Editing a minibinder against an RNase H type-1 domain-containing protein

The target is an RNase H type-1 domain-containing protein from an unclassified Curtobacterium.

Target sequence, possibly a single domain: MTLLDGILWVEVDDRHWEGSSGQVLVGIVSWEDGYAVRSTGGEVRGTHSTLDSAKAQLEGWIRWLDSNSTR

Starting binder: SEAERIIRLINRVVRRTYFDIQLILRVIERNLEKIEESPEEAERIKKRIKRQIRQARRVLEEARNMIEELLEELEEALQ

Co-folded model of the target and the binder:
Amino acid sequence: MTLLDGILWVEVDDRHWEGSSGQVLVGIVSWEDGYAVRSTGGEVRGTHSTLDSAKAQLEGWIRWLDSNSTR
Amino acid sequence: SEAERIIRLINRVVRRTYFDIQLILRVIERNLEKIEESPEEAERIKKRIKRQIRQARRVLEEARNMIEELLEELEEALQ
Repeated sequence: MTLLDGILWVEVDDRHWEGSSGQVLVGIVSWEDGYAVRSTGGEVRGTHSTLDSAKAQLEGWIRWLDSNSTR
Repeated sequence: SEAERIIRLINRVVRRTYFDIQLILRVIERNLEKIEESPEEAERIKKRIKRQIRQARRVLEEARNMIEELLEELEEALQ
């Protein structure tokens, strides 16, 4: 069994989603003319046509950070 | 020991589940307040809250399955 990896995404309203890992907010997605994803520190920024791809961008970055910062 | 490792894993699942549920509940509370502020949006907001409740149930079910599996491993480690 792997640990509970990944980001919990919670829809705050129709246009905003918050992603957290444990107690830490790691990023958000917002919608205006597409899905904009941004990490809390600004390291990730992107615009996507689907919510899933916006989430995936941040999720991939978090996995990359986890594999590199534990080493 | 193997038993101590399993207990630490269970504790991690419990802590993650607690924080995930707490976050979902805080978002539900904010949405309940929005119903009073915007009664014309009440049906849409209630549907969102229902999705959030389903999300919380999924978190609990995943946690339950993980902990049950780990408890079985713990019992085996004691033999």

Every structure and every effect on binding here is a computational prediction, not a measurement.

1. Q: Tryptophan in place of the binder's Arg12: good idea or bad idea for binding? A: Bad idea; predicted binding drops. Arg12, on the first helix, has no steady contact with the target, yet with a bulky ring there the binder cannot be placed reliably. The contacts don't explain why. The starting design remains the parent, the best design so far.

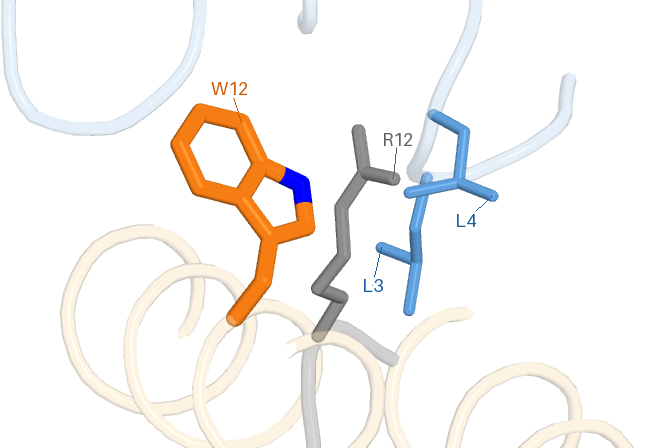
Tryptophan (orange) in place of the binder's Arg12 (gray), with the target's Leu3 and Leu4 in blue. Throughout, dashed lines are the polar contacts of just the one model drawn; the text counts only contacts that most of the models share.

2. Q: With phenylalanine in place of Arg16 and valine in place of Arg30, is the binder stronger or weaker? A: Much weaker, by prediction. In the parent, Arg16 hydrogen-bonds to the target's loop backbone at Leu4 and Gly6, and Arg30 forms a salt bridge with the target's Glu18. Neither hydrophobic replacement can do those jobs, which may be why no convincing complex emerges.

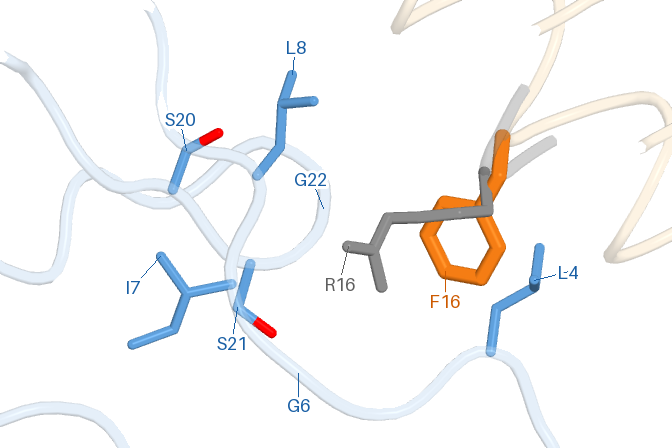
Phenylalanine in place of Arg16, overlaid on the parent's pose, with target residues including Leu4, Gly6 and Leu8.

3. Q: Is the variant with phenylalanine in place of Leu23 worth synthesizing for tighter binding? A: Likely yes; predicted binding improves greatly, and this becomes the parent. From the first helix, leucine rests against the target's Leu8 and Val10. Phenylalanine keeps Val10 and trades Leu8 for the target's Glu18, Ser20 and Leu25. The broad ring seems to cover these strands better, outweighing a lost contact between the binder's Met66 and the target's Met1.

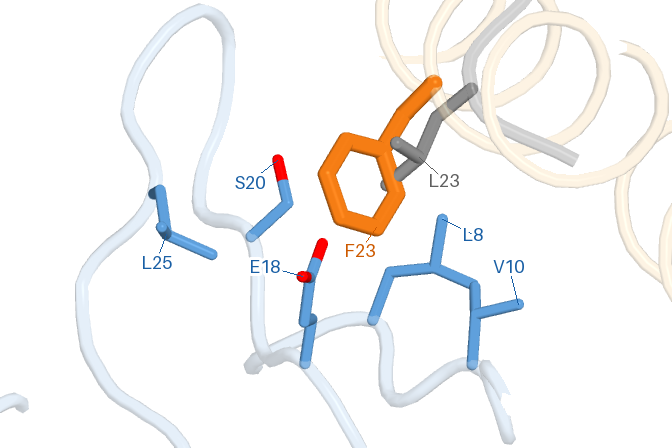
Phenylalanine in place of Leu23, with the target's Leu8, Val10, Glu18, Ser20 and Leu25.

4. Q: Phenylalanine in place of Ile24 and asparagine in place of Arg44: good idea or bad? A: Bad; computed binding falls sharply, and the binder's placement becomes uncertain. Ile24 sits against the target's Leu8, while Arg44, on the second helix, pairs with the target's Asp14. The ring may crowd the first site, and neutral asparagine cannot keep the salt bridge at the second.

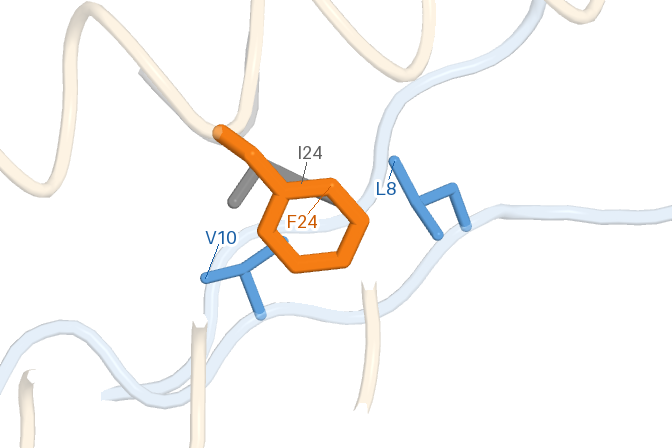
Phenylalanine in place of Ile24, overlaid on the parent's pose, with the target's Leu8 and Val10.

5. Q: Would isoleucine in place of Arg16 and tyrosine in place of Asp20 make a stronger or weaker binder? A: Neither; the prediction is comparable, so the parent stays. Isoleucine gives up arginine's hydrogen bonds to the target's Leu3, Leu4 and Gly6, and leans on its Leu4 and Gly22. Where Asp20 meets only the target's Leu8, tyrosine also reaches Leu3 and Ser20 and bonds to the backbone of Ser20 and Gly22. The gains and losses plausibly cancel.

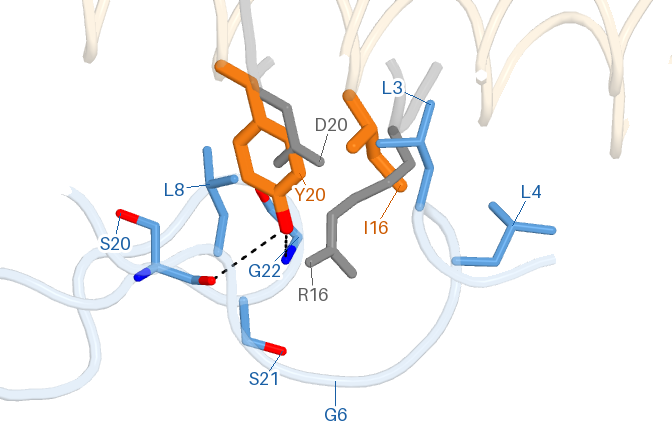
Isoleucine in place of Arg16 and tyrosine in place of Asp20, with target residues including Leu4, Leu8, Ser20 and Gly22.

6. Q: Is asparagine in place of Arg16, on its own, worth making? A: No, it is predicted to bind far worse. The long arginine side chain hydrogen-bonds to the target's backbone at Leu3, Leu4 and Gly6, whereas asparagine only grazes Leu4. In this setting it appears too short to hold the loop.

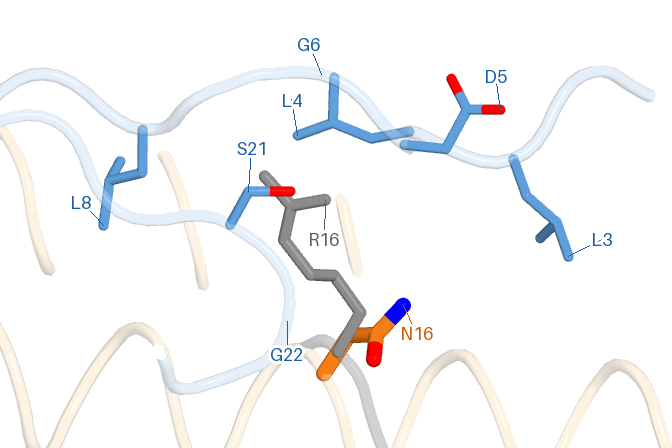
Asparagine in place of Arg16, with target residues including Leu3, Leu4 and Gly6.

7. Q: Asparagine in place of Arg16 together with tyrosine in place of Asp20: good idea or bad? A: Good; predicted affinity rises, and both edits join the parent. Tyr20 lies against the target's Leu3, Leu8, Ser20, Ser21 and Gly22, and hydrogen-bonds to the Gly22 backbone. The binder's Asn16 and Arg12 now bond to the target's backbone at Leu3 and Leu4, respectively. Only tyrosine separates this variant from the previous one, so it accounts for the rescue, perhaps by holding the loop within asparagine's reach.

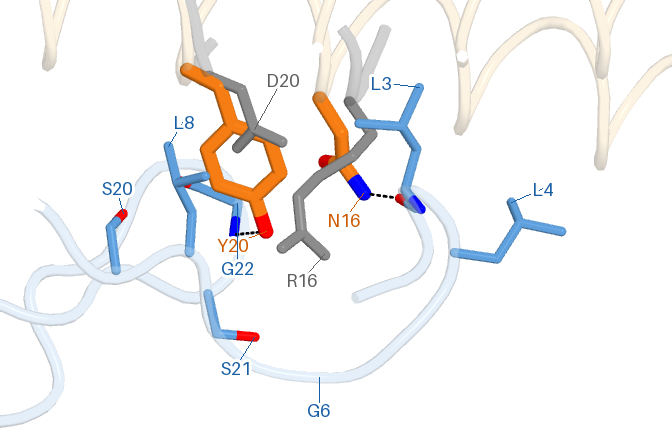
Asparagine in place of Arg16 and tyrosine in place of Asp20, with target residues including Leu3, Leu8, Ser20 and Gly22.

8. Q: With glutamate in place of Val27 and methionine in place of Glu62, is the binder stronger or weaker? A: Far weaker in the prediction, with no dependable binding arrangement. Val27 covers the target's Val10 and Val12, while Glu62 meets its Thr2 and Leu3 and bonds to the Leu3 backbone. Burying a charge against two valines is the likelier problem, though neither edit is tested alone.

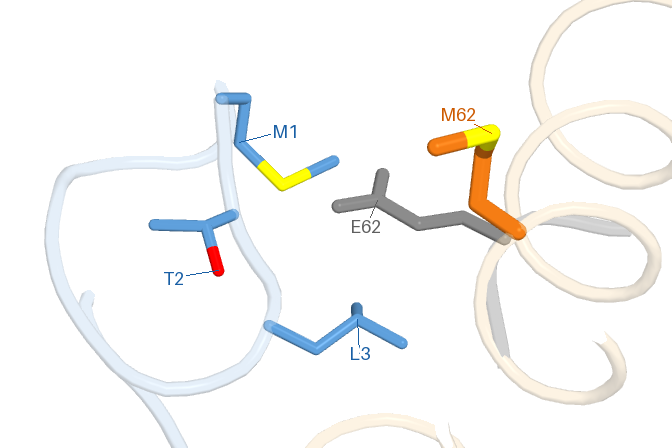
Methionine in place of Glu62, overlaid on the parent's pose, with the target's Met1, Thr2 and Leu3.

9. Q: Is a variant with arginine in place of Tyr20 and alanine in place of Gln55 worth synthesizing? A: No, it is expected to bind worse. Arginine bonds to the target's backbone at Leu4 and Gly6 but abandons tyrosine's contacts from Ser20 to Gly22. Alanine loses glutamine's hydrogen bond to the target's Trp9 backbone. The binder's Arg12 also leaves the target's Leu4 for Leu3 and a salt bridge with Asp5, which apparently doesn't make up the losses.

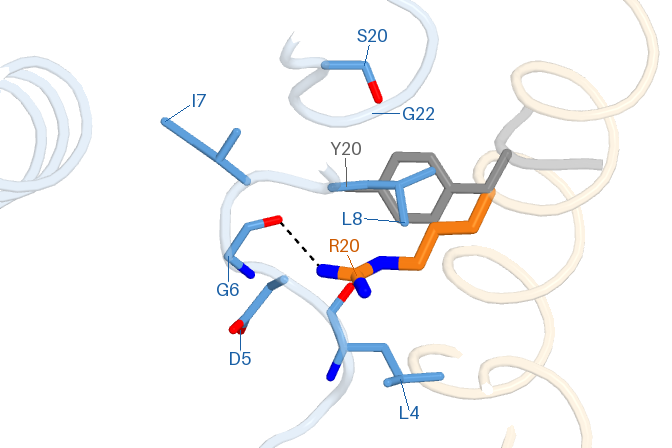
Arginine in place of Tyr20, with target residues including Leu4, Gly6, Leu8 and Gly22.

10. Q: Leucine in place of Gln52 and methionine in place of Glu62: good idea or bad? A: Good; modelled affinity rises, and both second-helix edits are carried forward. Leucine loses a hydrogen bond to the target's Glu11 backbone and only brushes Val10 and Glu11. Methionine loses one to the target's Leu3 but extends the packing from Thr2 and Leu3 to Met1. A flexible, nonpolar side chain may suit this greasy end of the target, although either edit could be responsible.

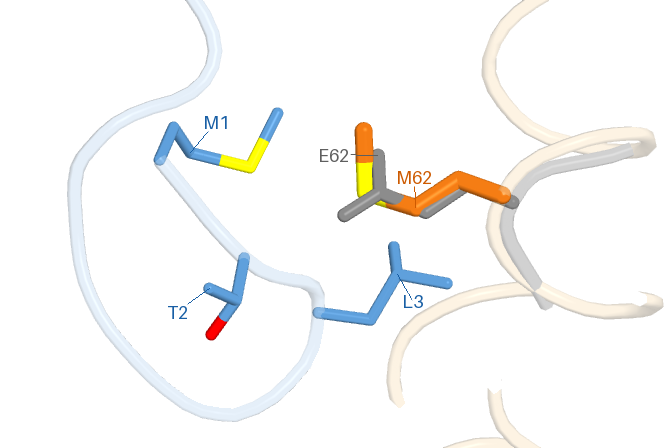
Methionine in place of Glu62, with the target's Met1, Thr2 and Leu3.

11. Q: Would threonine in place of Val13 and histidine in place of Arg51 strengthen or weaken binding? A: Weaken it greatly, by prediction, leaving the binder without a clear position. Val13 nestles against the target's Leu3 and Leu4, and Arg51 pairs with its Glu11. Threonine brings a hydroxyl to a hydrophobic contact, and the shorter, mostly neutral histidine probably cannot sustain the salt bridge.

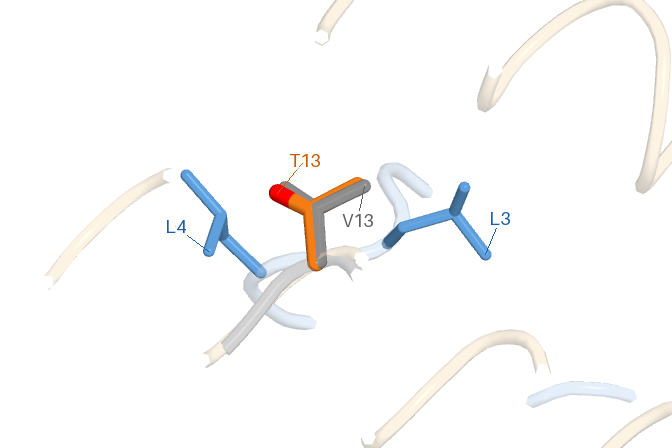
Threonine in place of Val13, overlaid on the parent's pose, with the target's Leu3 and Leu4.

12. Q: Is alanine in place of both Leu9 and Ile24 worth making for tighter binding? A: No; computed binding is far worse, and the complex is uncertain. These first-helix residues touch the target's Leu4 and Leu8, respectively. Trimming both to methyl groups probably leaves gaps in the hydrophobic packing.

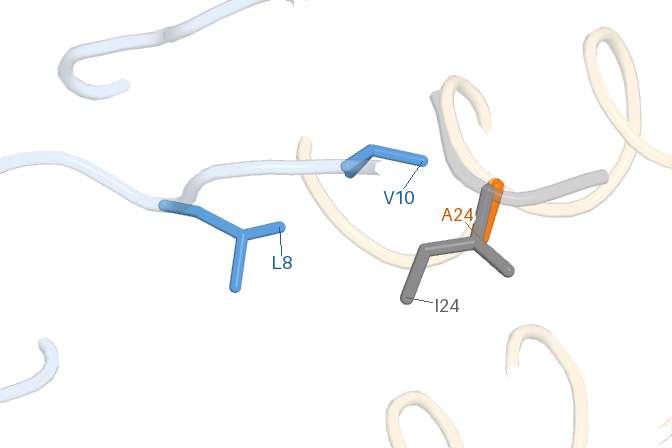
Alanine in place of Ile24, overlaid on the parent's pose, with the target's Leu8 and Val10.

13. Q: Arginine in place of Asn16 and aspartate in place of Tyr20, restoring the original pair: good idea or bad? A: Bad; predicted binding drops. Arginine regains its backbone bonds to the target's Leu4 and Gly6, but aspartate keeps only Leu8 from tyrosine's wide footprint. The binder's Leu9 and Val13 also lose the target's Leu4 and Leu3, respectively. The asparagine and tyrosine pair again seems to seat the loop better.

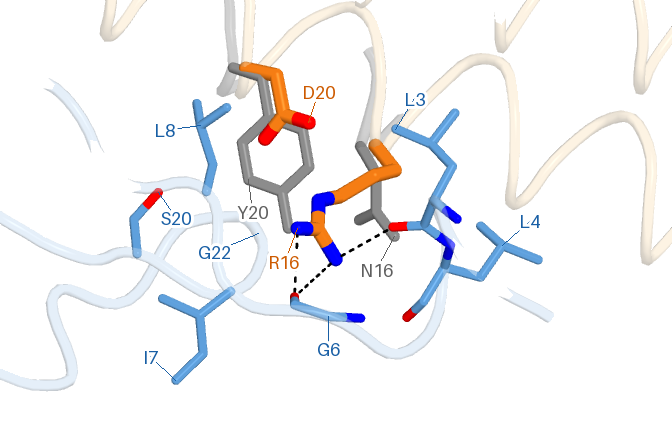
Arginine in place of Asn16 and aspartate in place of Tyr20, with target residues including Leu3, Leu4, Gly6 and Leu8.

14. Q: With methionine in place of Arg12 and tyrosine in place of Arg44, is the binder stronger or weaker? A: Much weaker, as modelled, with no trustworthy fit. In this parent, Arg12 hydrogen-bonds to the target's Leu4 backbone and Arg44 pairs with its Asp14. Methionine's side chain cannot donate that bond and tyrosine has no positive charge, so either loss could matter.

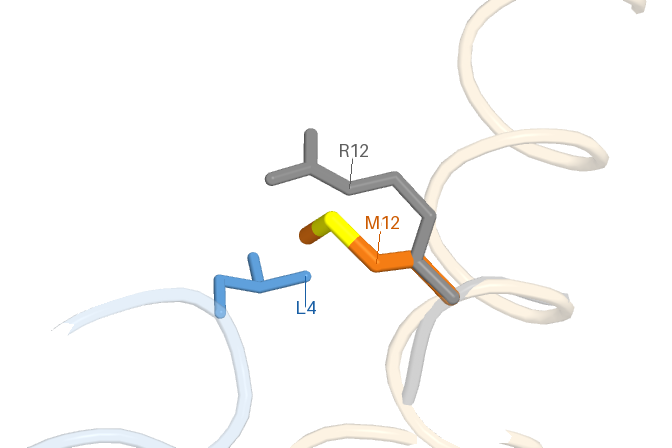
Methionine in place of Arg12, overlaid on the parent's pose, with the target's Leu4.

15. Q: Is the variant with histidine in place of Asn16 and phenylalanine in place of Ala63 worth synthesizing? A: No, it is expected to bind far worse. Histidine keeps the bond to the target's Leu3 and adds contact with Leu4 and Gly22, while phenylalanine, like alanine, hardly reaches Leu3. Elsewhere, the binder's Leu9, Val27 and Met62 lose the target's Leu4, Val12 and Thr2, respectively. The added bulk may nudge the partners out of alignment.

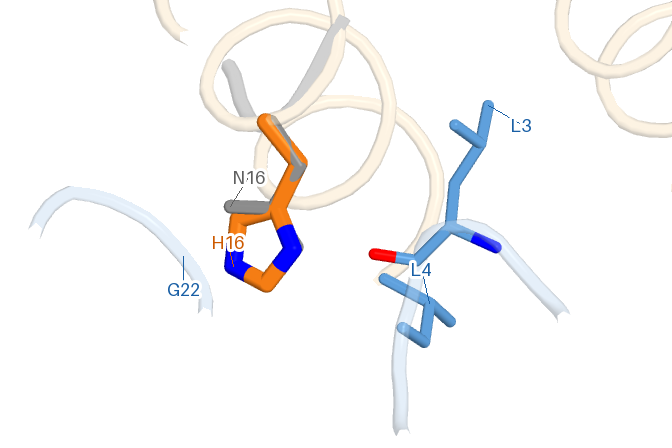
Histidine in place of Asn16, with the target's Leu3, Leu4 and Gly22.

16. Q: Proline in place of Arg12 and aspartate in place of Asn31: good idea or bad? A: Bad; predicted binding plunges, and the docking is unreliable. The parent's residues hydrogen-bond to the target's backbone at Leu4 and Val12, respectively. Proline cannot replace arginine's bond and may kink the first helix. Aspartate lacks asparagine's donor group and puts a negative charge near an acidic stretch of the target.

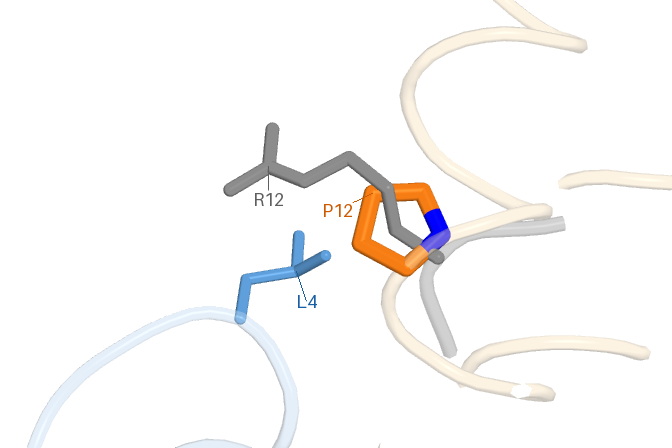
Proline in place of Arg12, overlaid on the parent's pose, with the target's Leu4.

17. Q: Would methionine in place of Val13 and leucine in place of Asn31 give a stronger or weaker binder? A: A far weaker one, by prediction, with no well-defined complex. Methionine may be too long for valine's spot beside the target's Leu3 and Leu4. Leucine resembles asparagine in shape but cannot make its hydrogen bond to the target's Val12 backbone.

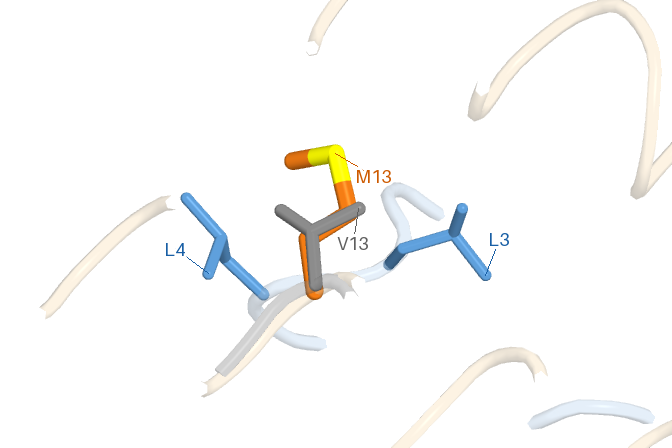
Methionine in place of Val13, overlaid on the parent's pose, with the target's Leu3 and Leu4.

The best design overall is variant 10, which carries Asn16, Tyr20, Phe23, Leu52 and Met62. It is predicted to bind far better than the start, and its interface is modelled with confidence.

Final binder: SEAERIIRLINRVVRNTYFYIQFILRVIERNLEKIEESPEEAERIKKRIKRLIRQARRVLEMARNMIEELLEELEEALQ

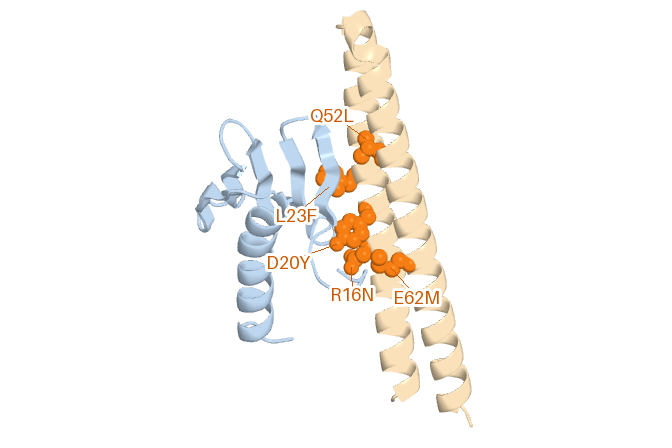
The final complex, with the target in pale blue, the binder in pale orange and the side chains that differ from the start as orange spheres.

So what does this target want? The predictions most clearly favor aromatic rings at two binder positions: phenylalanine at 23, over the target's Val10, Glu18 and Ser20, and tyrosine at 20, spanning its Leu3, Leu8 and Gly22. Asparagine is favored at binder position 16 when that tyrosine is present, while arginine does far better alongside the original aspartate.

Around the rings, the favored design keeps hydrophobic side chains at 9, 13, 62 and 66 for the target's N-terminal loop, and at 24 and 27 for its strand from Leu8 to Val12. The binder's Arg12, Asn31 and Gln55 supply hydrogen bonds to the target's backbone. Its Arg30, Lys34, Arg44, Arg48 and Arg51 offer positive charge to the target's Glu11, Asp13, Asp14 and Glu18.

The predictions discourage removing those charges, shrinking the hydrophobic contacts or making them polar, replacing Arg12 or Asn31, and adding rings at binder positions 16, 24 or 63. Most of these warnings come from paired edits, so the share of each single edit remains uncertain.